The target was the transcriptional coactivator p15 (PC4) C-terminal domain-containing protein from Bacillota.

Target sequence: MADFSFEIVEHLGVLGSPNNGWTKELNRVSYNGAPAKFDIRGWNEDHSRMTKGITLSIDEFNALRELIK

Starting nanobody, numbered sequentially along the chain: QVQLVESGGGLVQPGGSLRLSCAASGFKDSFGTMGWFRQDPGKEREFVAALLIVLDKTAYADSVKGRFTISRDNAKNTLYLQMNNPKPEDTAVYYCARAKSFKDLILGTNIDYWGQGTQVTVSS

Computed backbone of the complex, before any changes:
Amino acid sequence: MADFSFEIVEHLGVLGSPNNGWTKELNRVSYNGAPAKFDIRGWNEDHSRMTKGITLSIDEFNALRELIK
Amino acid sequence: QVQLVESGGGLVQPGGSLRLSCAASGFKDSFGTMGWFRQDPGKEREFVAALLIVLDKTAYADSVKGRFTISRDNAKNTLYLQMNNPKPEDTAVYYCARAKSFKDLILGTNIDYWGQGTQVTVSS
Repeated sequence: MADFSFEIVEHLGVLGSPNNGWTKELNRVSYNGAPAKFDIRGWNEDHSRMTKGITLSIDEFNALRELIK
Repeated sequence: QVQLVESGGGLVQPGGSLRLSCAASGFKDSFGTMGWFRQDPGKEREFVAALLIVLDKTAYADSVKGRFTISRDNAKNTLYLQMNNPKPEDTAVYYCARAKSFKDLILGTNIDYWGQGTQVTVSS
């Protein structure tokens, strides 16, 4: 069984102020070497740990952008 | 294999225009945080313009605001710098760059990839 891995390939922005050392962020993240998806979740200061979150394909992200315009 | 290749440099007269291109290859998608830097001989590279493609967010150095425009052709994976009304002080080698964040581009820190550079010469 291959180990779990992730790589934040692009930092798009923070969604709020830090809370107890954790910040909700929008990033593009590659999980286990897969093509990067848009990712919304909390990260600790050095980005070594993550909370539960959600990934979005490019189509889902574009749909979100249209809804909140 | 990841590459950034600049083109479109050359000689331009003051008040004219020139468009630089940066072809990106080897990336798995057409998004990214990209920008342009320039360098005079003997000086540090300086920030010119940045584009966070997916959010269409831009920033420009004060010295080029209103004259240069950064843009992207998603279909061609190509970043552009439209240089209008160039001045002799814009003479430099121009570099395309890609980073993980908009802040990194503006600060010129933690740059992931650089192009080879293209010379722009504005006649005096």

Each mutation's effect was inferred from predicted structures, so contacts and outcomes alike are computed, not measured.

The first step applied T33→P/L52→R/K100→R to the starting binder. T33 in CDR1 had hydrogen-bonded to target E10 through both backbone and side chain, and L52 in CDR2 had rested on target L12. K100 in CDR3 had lain against target V9 and paired its backbone with target H11. The predicted grip loosened, and the variant could not be placed reliably. Losing the polar groups at 33 or putting a charge against leucine could each have been responsible. The starting design remained the template, the best design so far.

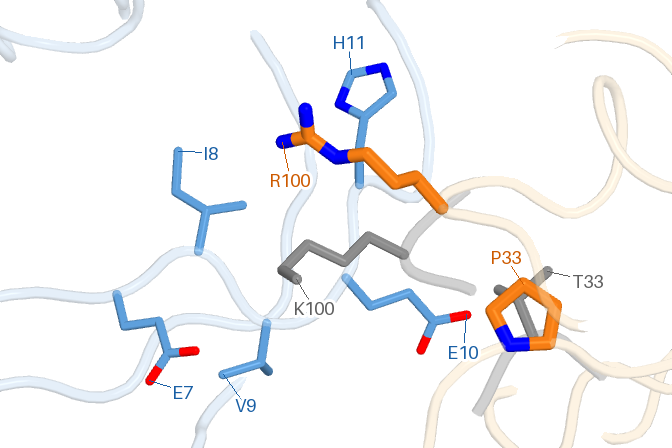
K100→R and T33→P near target E7, I8, V9, E10 and H11, with old side chains gray, new ones orange and target residues blue. Only one of the repeated predictions is pictured each time, with dashes for its possible hydrogen bonds; some don't hold up in repeat predictions, and the text doesn't count them.

Next came G32→Q/V54→S. G32 in CDR1 had only grazed target E10 and R28, while V54 in CDR2 had packed against target L12, F38 and F61, its backbone bonded to target R65. Judged against the template, the modelled hold was looser. No dependable pose emerged. Serine may have been too small and polar for that hydrophobic patch, although glutamine might also have crowded the space left by glycine.

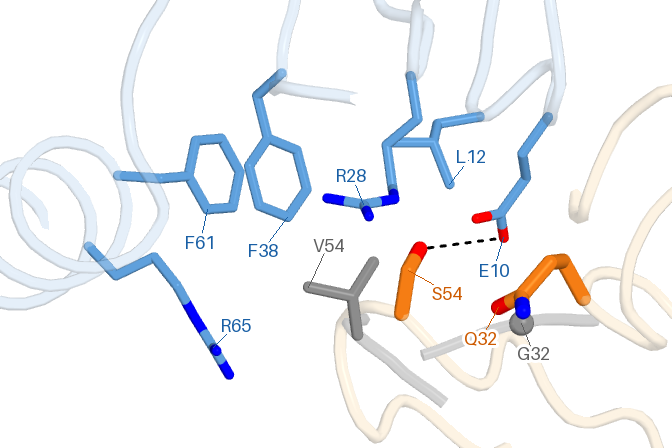
V54→S and G32→Q with target E10, L12, R28, F38, F61 and R65.

The third step, T33→S/V54→W/L107→R, changed the threonine bonded to target E10, the valine on the hydrophobic patch and a CDR3 leucine with no persistent contact. This variant was predicted to come out ahead and became the template. S33 kept both hydrogen bonds, and R107 made no lasting contact. W54 lay against target L12, R28 and F38, kept the backbone bond to R65 and added a hydrogen bond to E10. Elsewhere, binder D56 gained a salt bridge with target R65, binder F31 left target I58, and binder R98 no longer sat near the like charge of target R28. Tryptophan's broad ring and polar NH plausibly suited this mixed surface, but the step did not separate the three mutations.

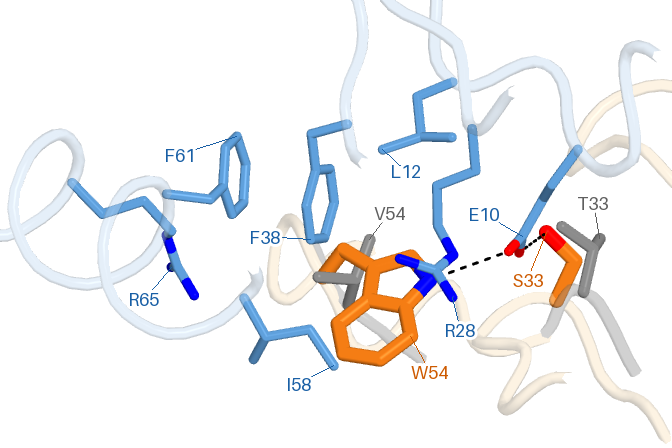
V54→W and T33→S with target E10, L12, R28, F38, I58, F61 and R65.

The binder was then altered by S30→Q/K103→L. Its S30, in CDR1, had bonded to target R28 through backbone and side chain, whereas K103 in CDR3 had no regular partner. The predicted grip tightened, and both mutations were carried forward. Q30 retained only the backbone bond and L103 found no stable contact, so the contacts did not explain the gain.

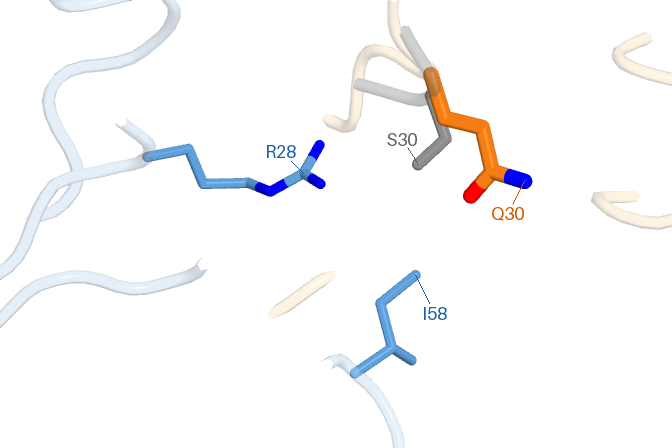
S30→Q with target R28 and I58.

K28→M replaced a CDR1 lysine that had hydrogen-bonded to target S30 and to the backbone of target G33. Relative to the template, the computed hold was weaker. Methionine made no sustained contact. Binder D29 lost its packing on target A36, and binder L55 took the place of L52 against target L12. Methionine is similar in length to lysine but cannot donate hydrogen bonds, so the amino group had probably secured this edge of the interface.

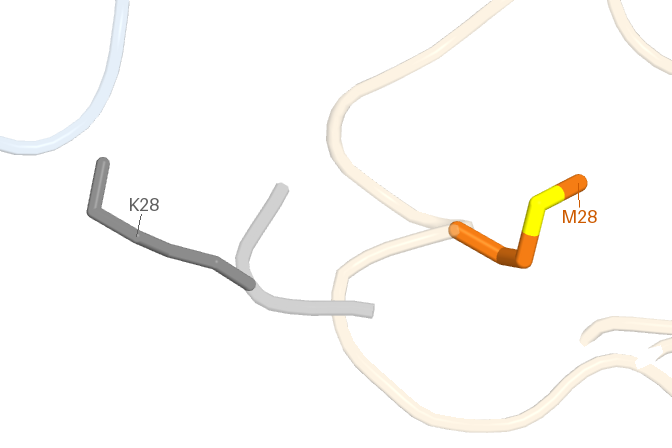
K28→M, with the old binder laid onto the new pose and no target residue close enough to be drawn.

G32→K/S33→D changed two CDR1 neighbors whose backbones both bonded to target E10, with the serine hydroxyl adding a further bond. The variant was expected to fall far behind the template. Its position on the target was uncertain. Aspartate would have faced a like charge in E10, and lysine may not have fitted where glycine had, but neither was tried alone.

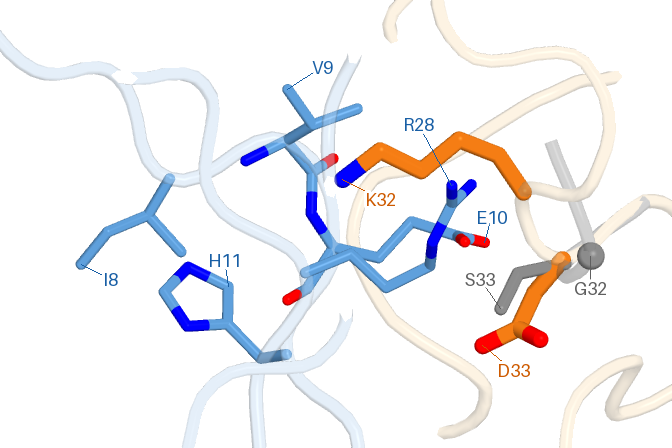
G32→K and S33→D, with the variant laid onto the earlier design's pose, near target I8, V9, E10, H11 and R28.

The seventh step was D29→E/K100→R. Binder D29 had nestled against target A36 and bonded to its backbone, and binder K100 had packed and paired backbones with target H11. The modelled grip slackened. Yet E29 kept the A36 contacts, touched target P35 and formed a salt bridge with target R28. R100 kept the backbone pairing and added a salt bridge to target E7 and a bond to the I8 backbone. Binder K28, however, lost its bond to target G33. The longer side chains may have reached new partners at the expense of the existing fit.

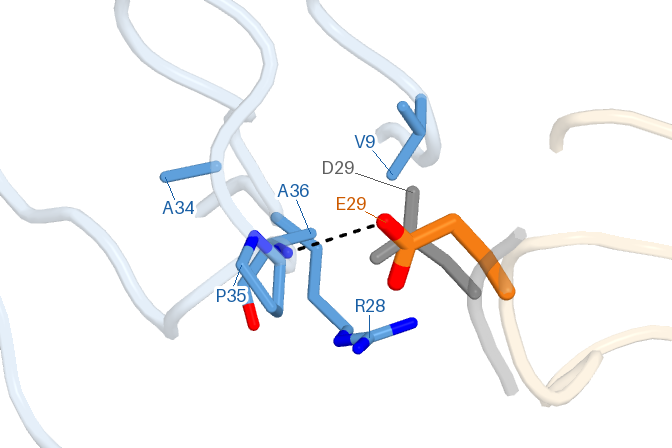
D29→E with target V9, R28, A34, P35 and A36.

D56→R reversed the charge of the CDR2 residue that formed a salt bridge with target R65. Compared with the template, the predicted hold was much looser. R56 lay against R65, positive beside positive, and binder K28 and D29 lost their contacts with target G33 and A36. Replacing attraction with repulsion probably disturbed the seating of the binder as far away as CDR1.

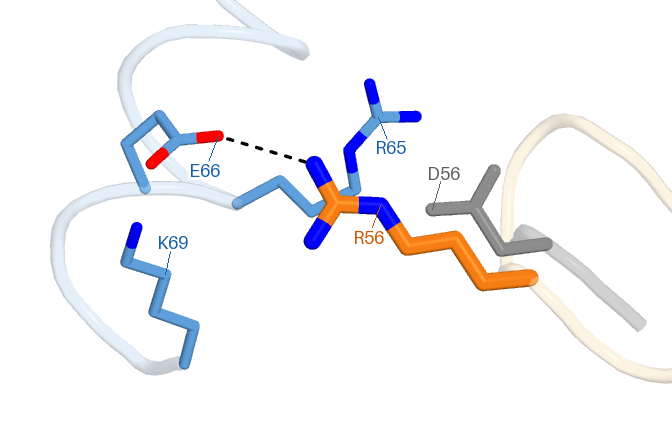
D56→R with target R65, E66 and K69.

W54→V restored the original valine. The tryptophan had spanned target L12, R28, F38 and I58, with a hydrogen bond to E10 and a backbone bond to R65. The prediction put this variant well behind the template. Valine touched only target R28 and F38. Binder D29 traded target A36 for a salt bridge with R28, and binder Q30 lost its backbone bond to that arginine. This single change showed how much the template depended on W54, presumably because a small side chain could neither cover the patch nor bond to E10.

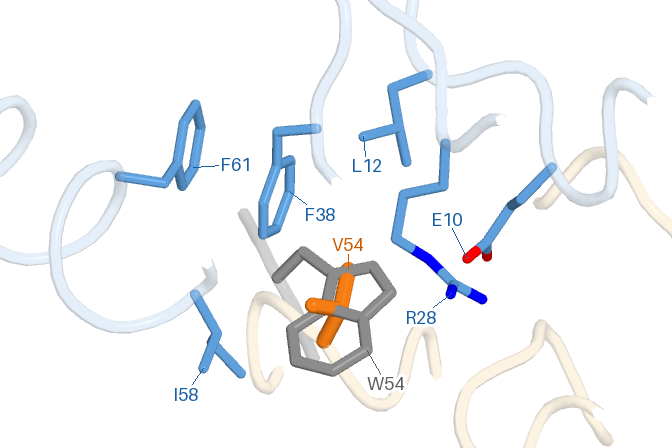
W54→V with target E10, L12, R28, F38, I58 and F61.

The tenth step, L52→Y, put an aromatic ring in place of the binder leucine resting on target L12. The computed grip was greatly weakened. Tyrosine still packed there, but binder S33 lost its side-chain bond to target E10, and binder L55 came away from target F61. The bulkier ring seemed to preserve its own contact while displacing its neighbors.

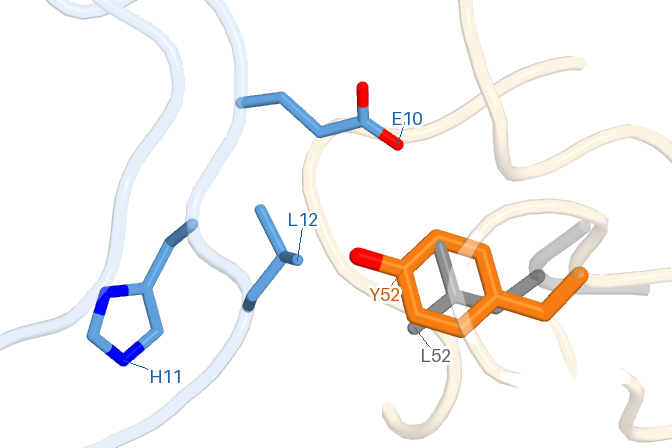
L52→Y with target E10, H11 and L12.

S33→P replaced the binder serine that held target E10 through backbone and side chain. Against the template, the modelled hold was far weaker. Proline merely leaned on E10. Binder K28 and D29 let go of target G33 and A36, and D29 now paired with target R28 while lying near the like charge of E10. Proline has neither a backbone NH nor a hydroxyl, which probably cost CDR1 an attachment that both serine and threonine had provided.

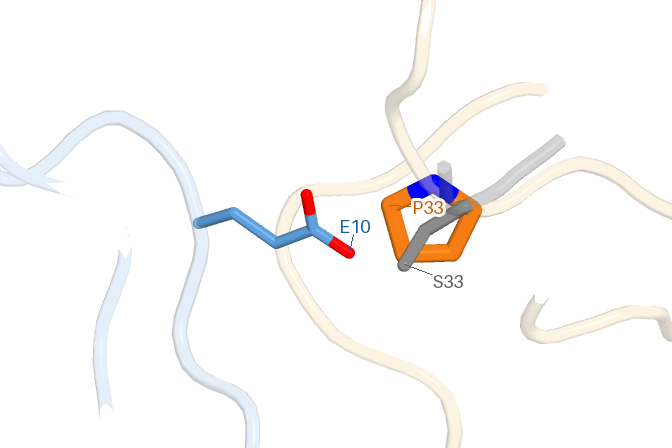
S33→P with target E10.

L52→R/W54→V/K100→R then changed three binder residues together: the leucine on target L12, the tryptophan across the hydrophobic patch and the lysine paired with target H11. The variant was predicted to trail the template by a wide margin. No trustworthy pose was found. Valine at 54 had already been costly by itself, so the contributions of the two arginines could not be determined.

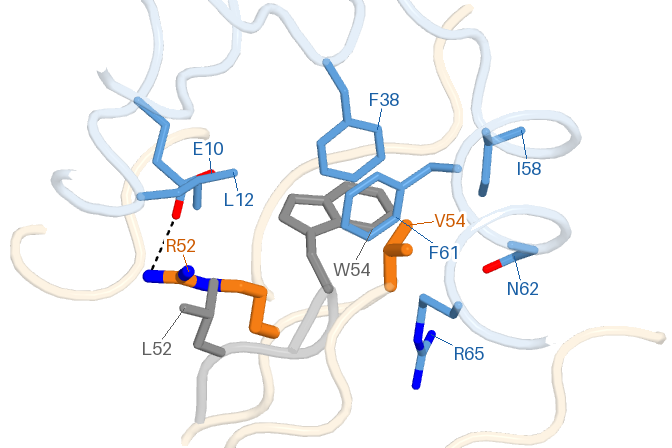
W54→V and L52→R with target E10, L12, F38, I58, F61, N62 and R65.

L52→T gave the binder a smaller, more polar residue at its contact with target L12. The predicted grip was reduced. Threonine made no consistent contact, and binder L55 shifted from target F61 to L12. Binder K28 also lost its bond to target G33, and D29 its packing on target A36. Together with the tyrosine result, this suggested that position 52 needed a nonpolar side chain of about leucine's size.

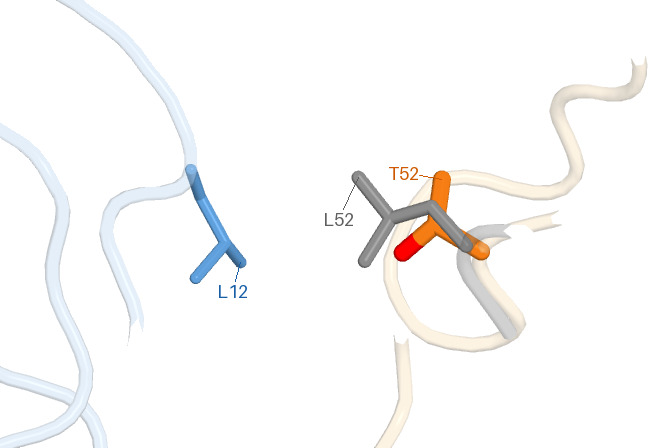
L52→T with target L12.

F31→P replaced a CDR1 phenylalanine that, in this template, packed against target V9. The computed hold was firmer, and the variant became the new template. Proline only brushed target E10. Binder R98 in CDR3 gained a salt bridge with that glutamate, while binder S33 lost its side-chain bond to it. Proline may have stiffened the loop in a useful shape, or removing the phenyl ring may have let R98 approach E10.

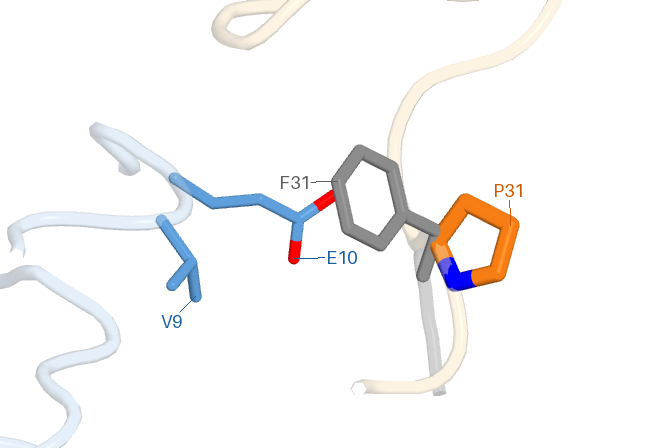
F31→P with target V9 and E10.

The fifteenth step combined D29→E/L52→Y, changing the binder aspartate set against target A36 and the leucine on target L12. The variant was expected to rank far below the template. E29 kept only the bond to the A36 backbone. Y52 bonded to target E10 and packed on E10, L12 and F38, and binder L55 gained contacts with target F38 and R65. However, binder K28, Q30 and S33 lost their bonds to target G33, R28 and E10, respectively. The extra CDR2 contacts apparently could not compensate for a dislodged CDR1, consistent with tyrosine's earlier result.

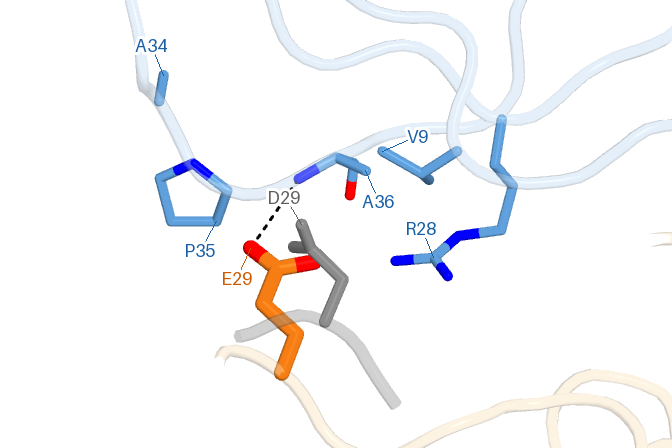
D29→E with target V9, R28, A34, P35 and A36.

L55→V shortened a CDR2 leucine that packed between target L12 and F61. The modelled grip eased. Valine only skimmed target L12, L26 and F61, although binder S33 gained some packing on target E10. With one carbon fewer, the side chain was probably too short to fill this hydrophobic space.

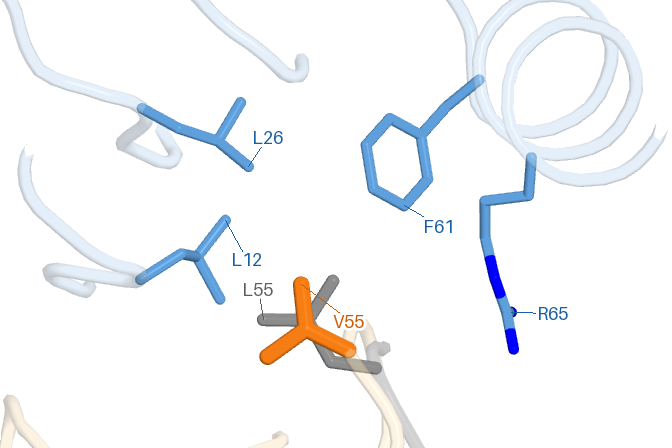
L55→V with target L12, L26, F61 and R65.

D29→E was then made alone, lengthening the binder residue that lay on target A36 and bonded to its backbone. Judged against the template, the predicted hold was looser. Glutamate kept both contacts and added packing on target P35 and a salt bridge with target R28. The contacts did not explain the loss, though the greater flexibility of glutamate may have carried a cost.

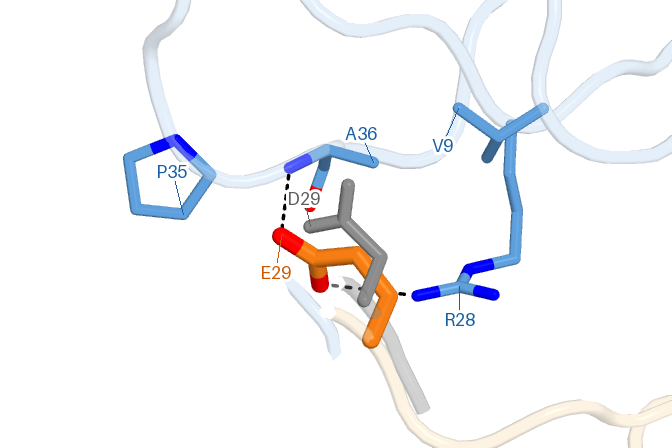
D29→E with target V9, R28, P35 and A36.

The best design was therefore the template from step fourteen, carrying S30→Q/F31→P/T33→S/V54→W/K103→L/L107→R. It was predicted to bind far better than the starting nanobody, and its interface was modelled with confidence.

Final sequence: QVQLVESGGGLVQPGGSLRLSCAASGFKDQPGSMGWFRQDPGKEREFVAALLIWLDKTAYADSVKGRFTISRDNAKNTLYLQMNNPKPEDTAVYYCARAKSFLDLIRGTNIDYWGQGTQVTVSS

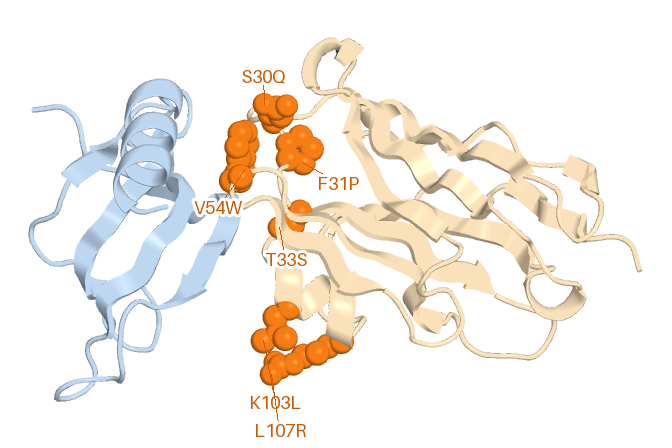
The whole final complex, with the target pale blue, the binder pale orange and the side chains that differ from the start shown as orange spheres.

For this target, the predictions favored a closely fitted hydrophobic center in CDR2. Binder position 54 did best with tryptophan, which covered target L12, R28, F38 and I58 while hydrogen-bonding to E10. Leucine was preferred at binder 52, on target L12, and at 55, between target L12 and F61. Beside them, an acidic residue at binder 56 complemented target R65.

Around this center, the predictions favored polar attachments. In CDR1, lysine at 28 and a short acid at 29 held the target's loop at G33 and A36, while the Q30 backbone bonded to target R28. Proline was preferred to phenylalanine at binder 31, next to the small G32 and S33, whose backbones bonded to target E10. In CDR3, R98 paired with the same glutamate, K100 contacted target V9 and H11, and S101 rested on H11, although none of these three was varied alone.

The predictions argued against proline at binder 33, a positive charge facing target R65, methionine at 28, glutamate at 29, valine at 54 or 55, and either tyrosine or threonine at 52. Added contacts were a poor guide by themselves, since variants that gained new salt bridges or packing often fell behind, usually while losing part of CDR1's attachment to the target.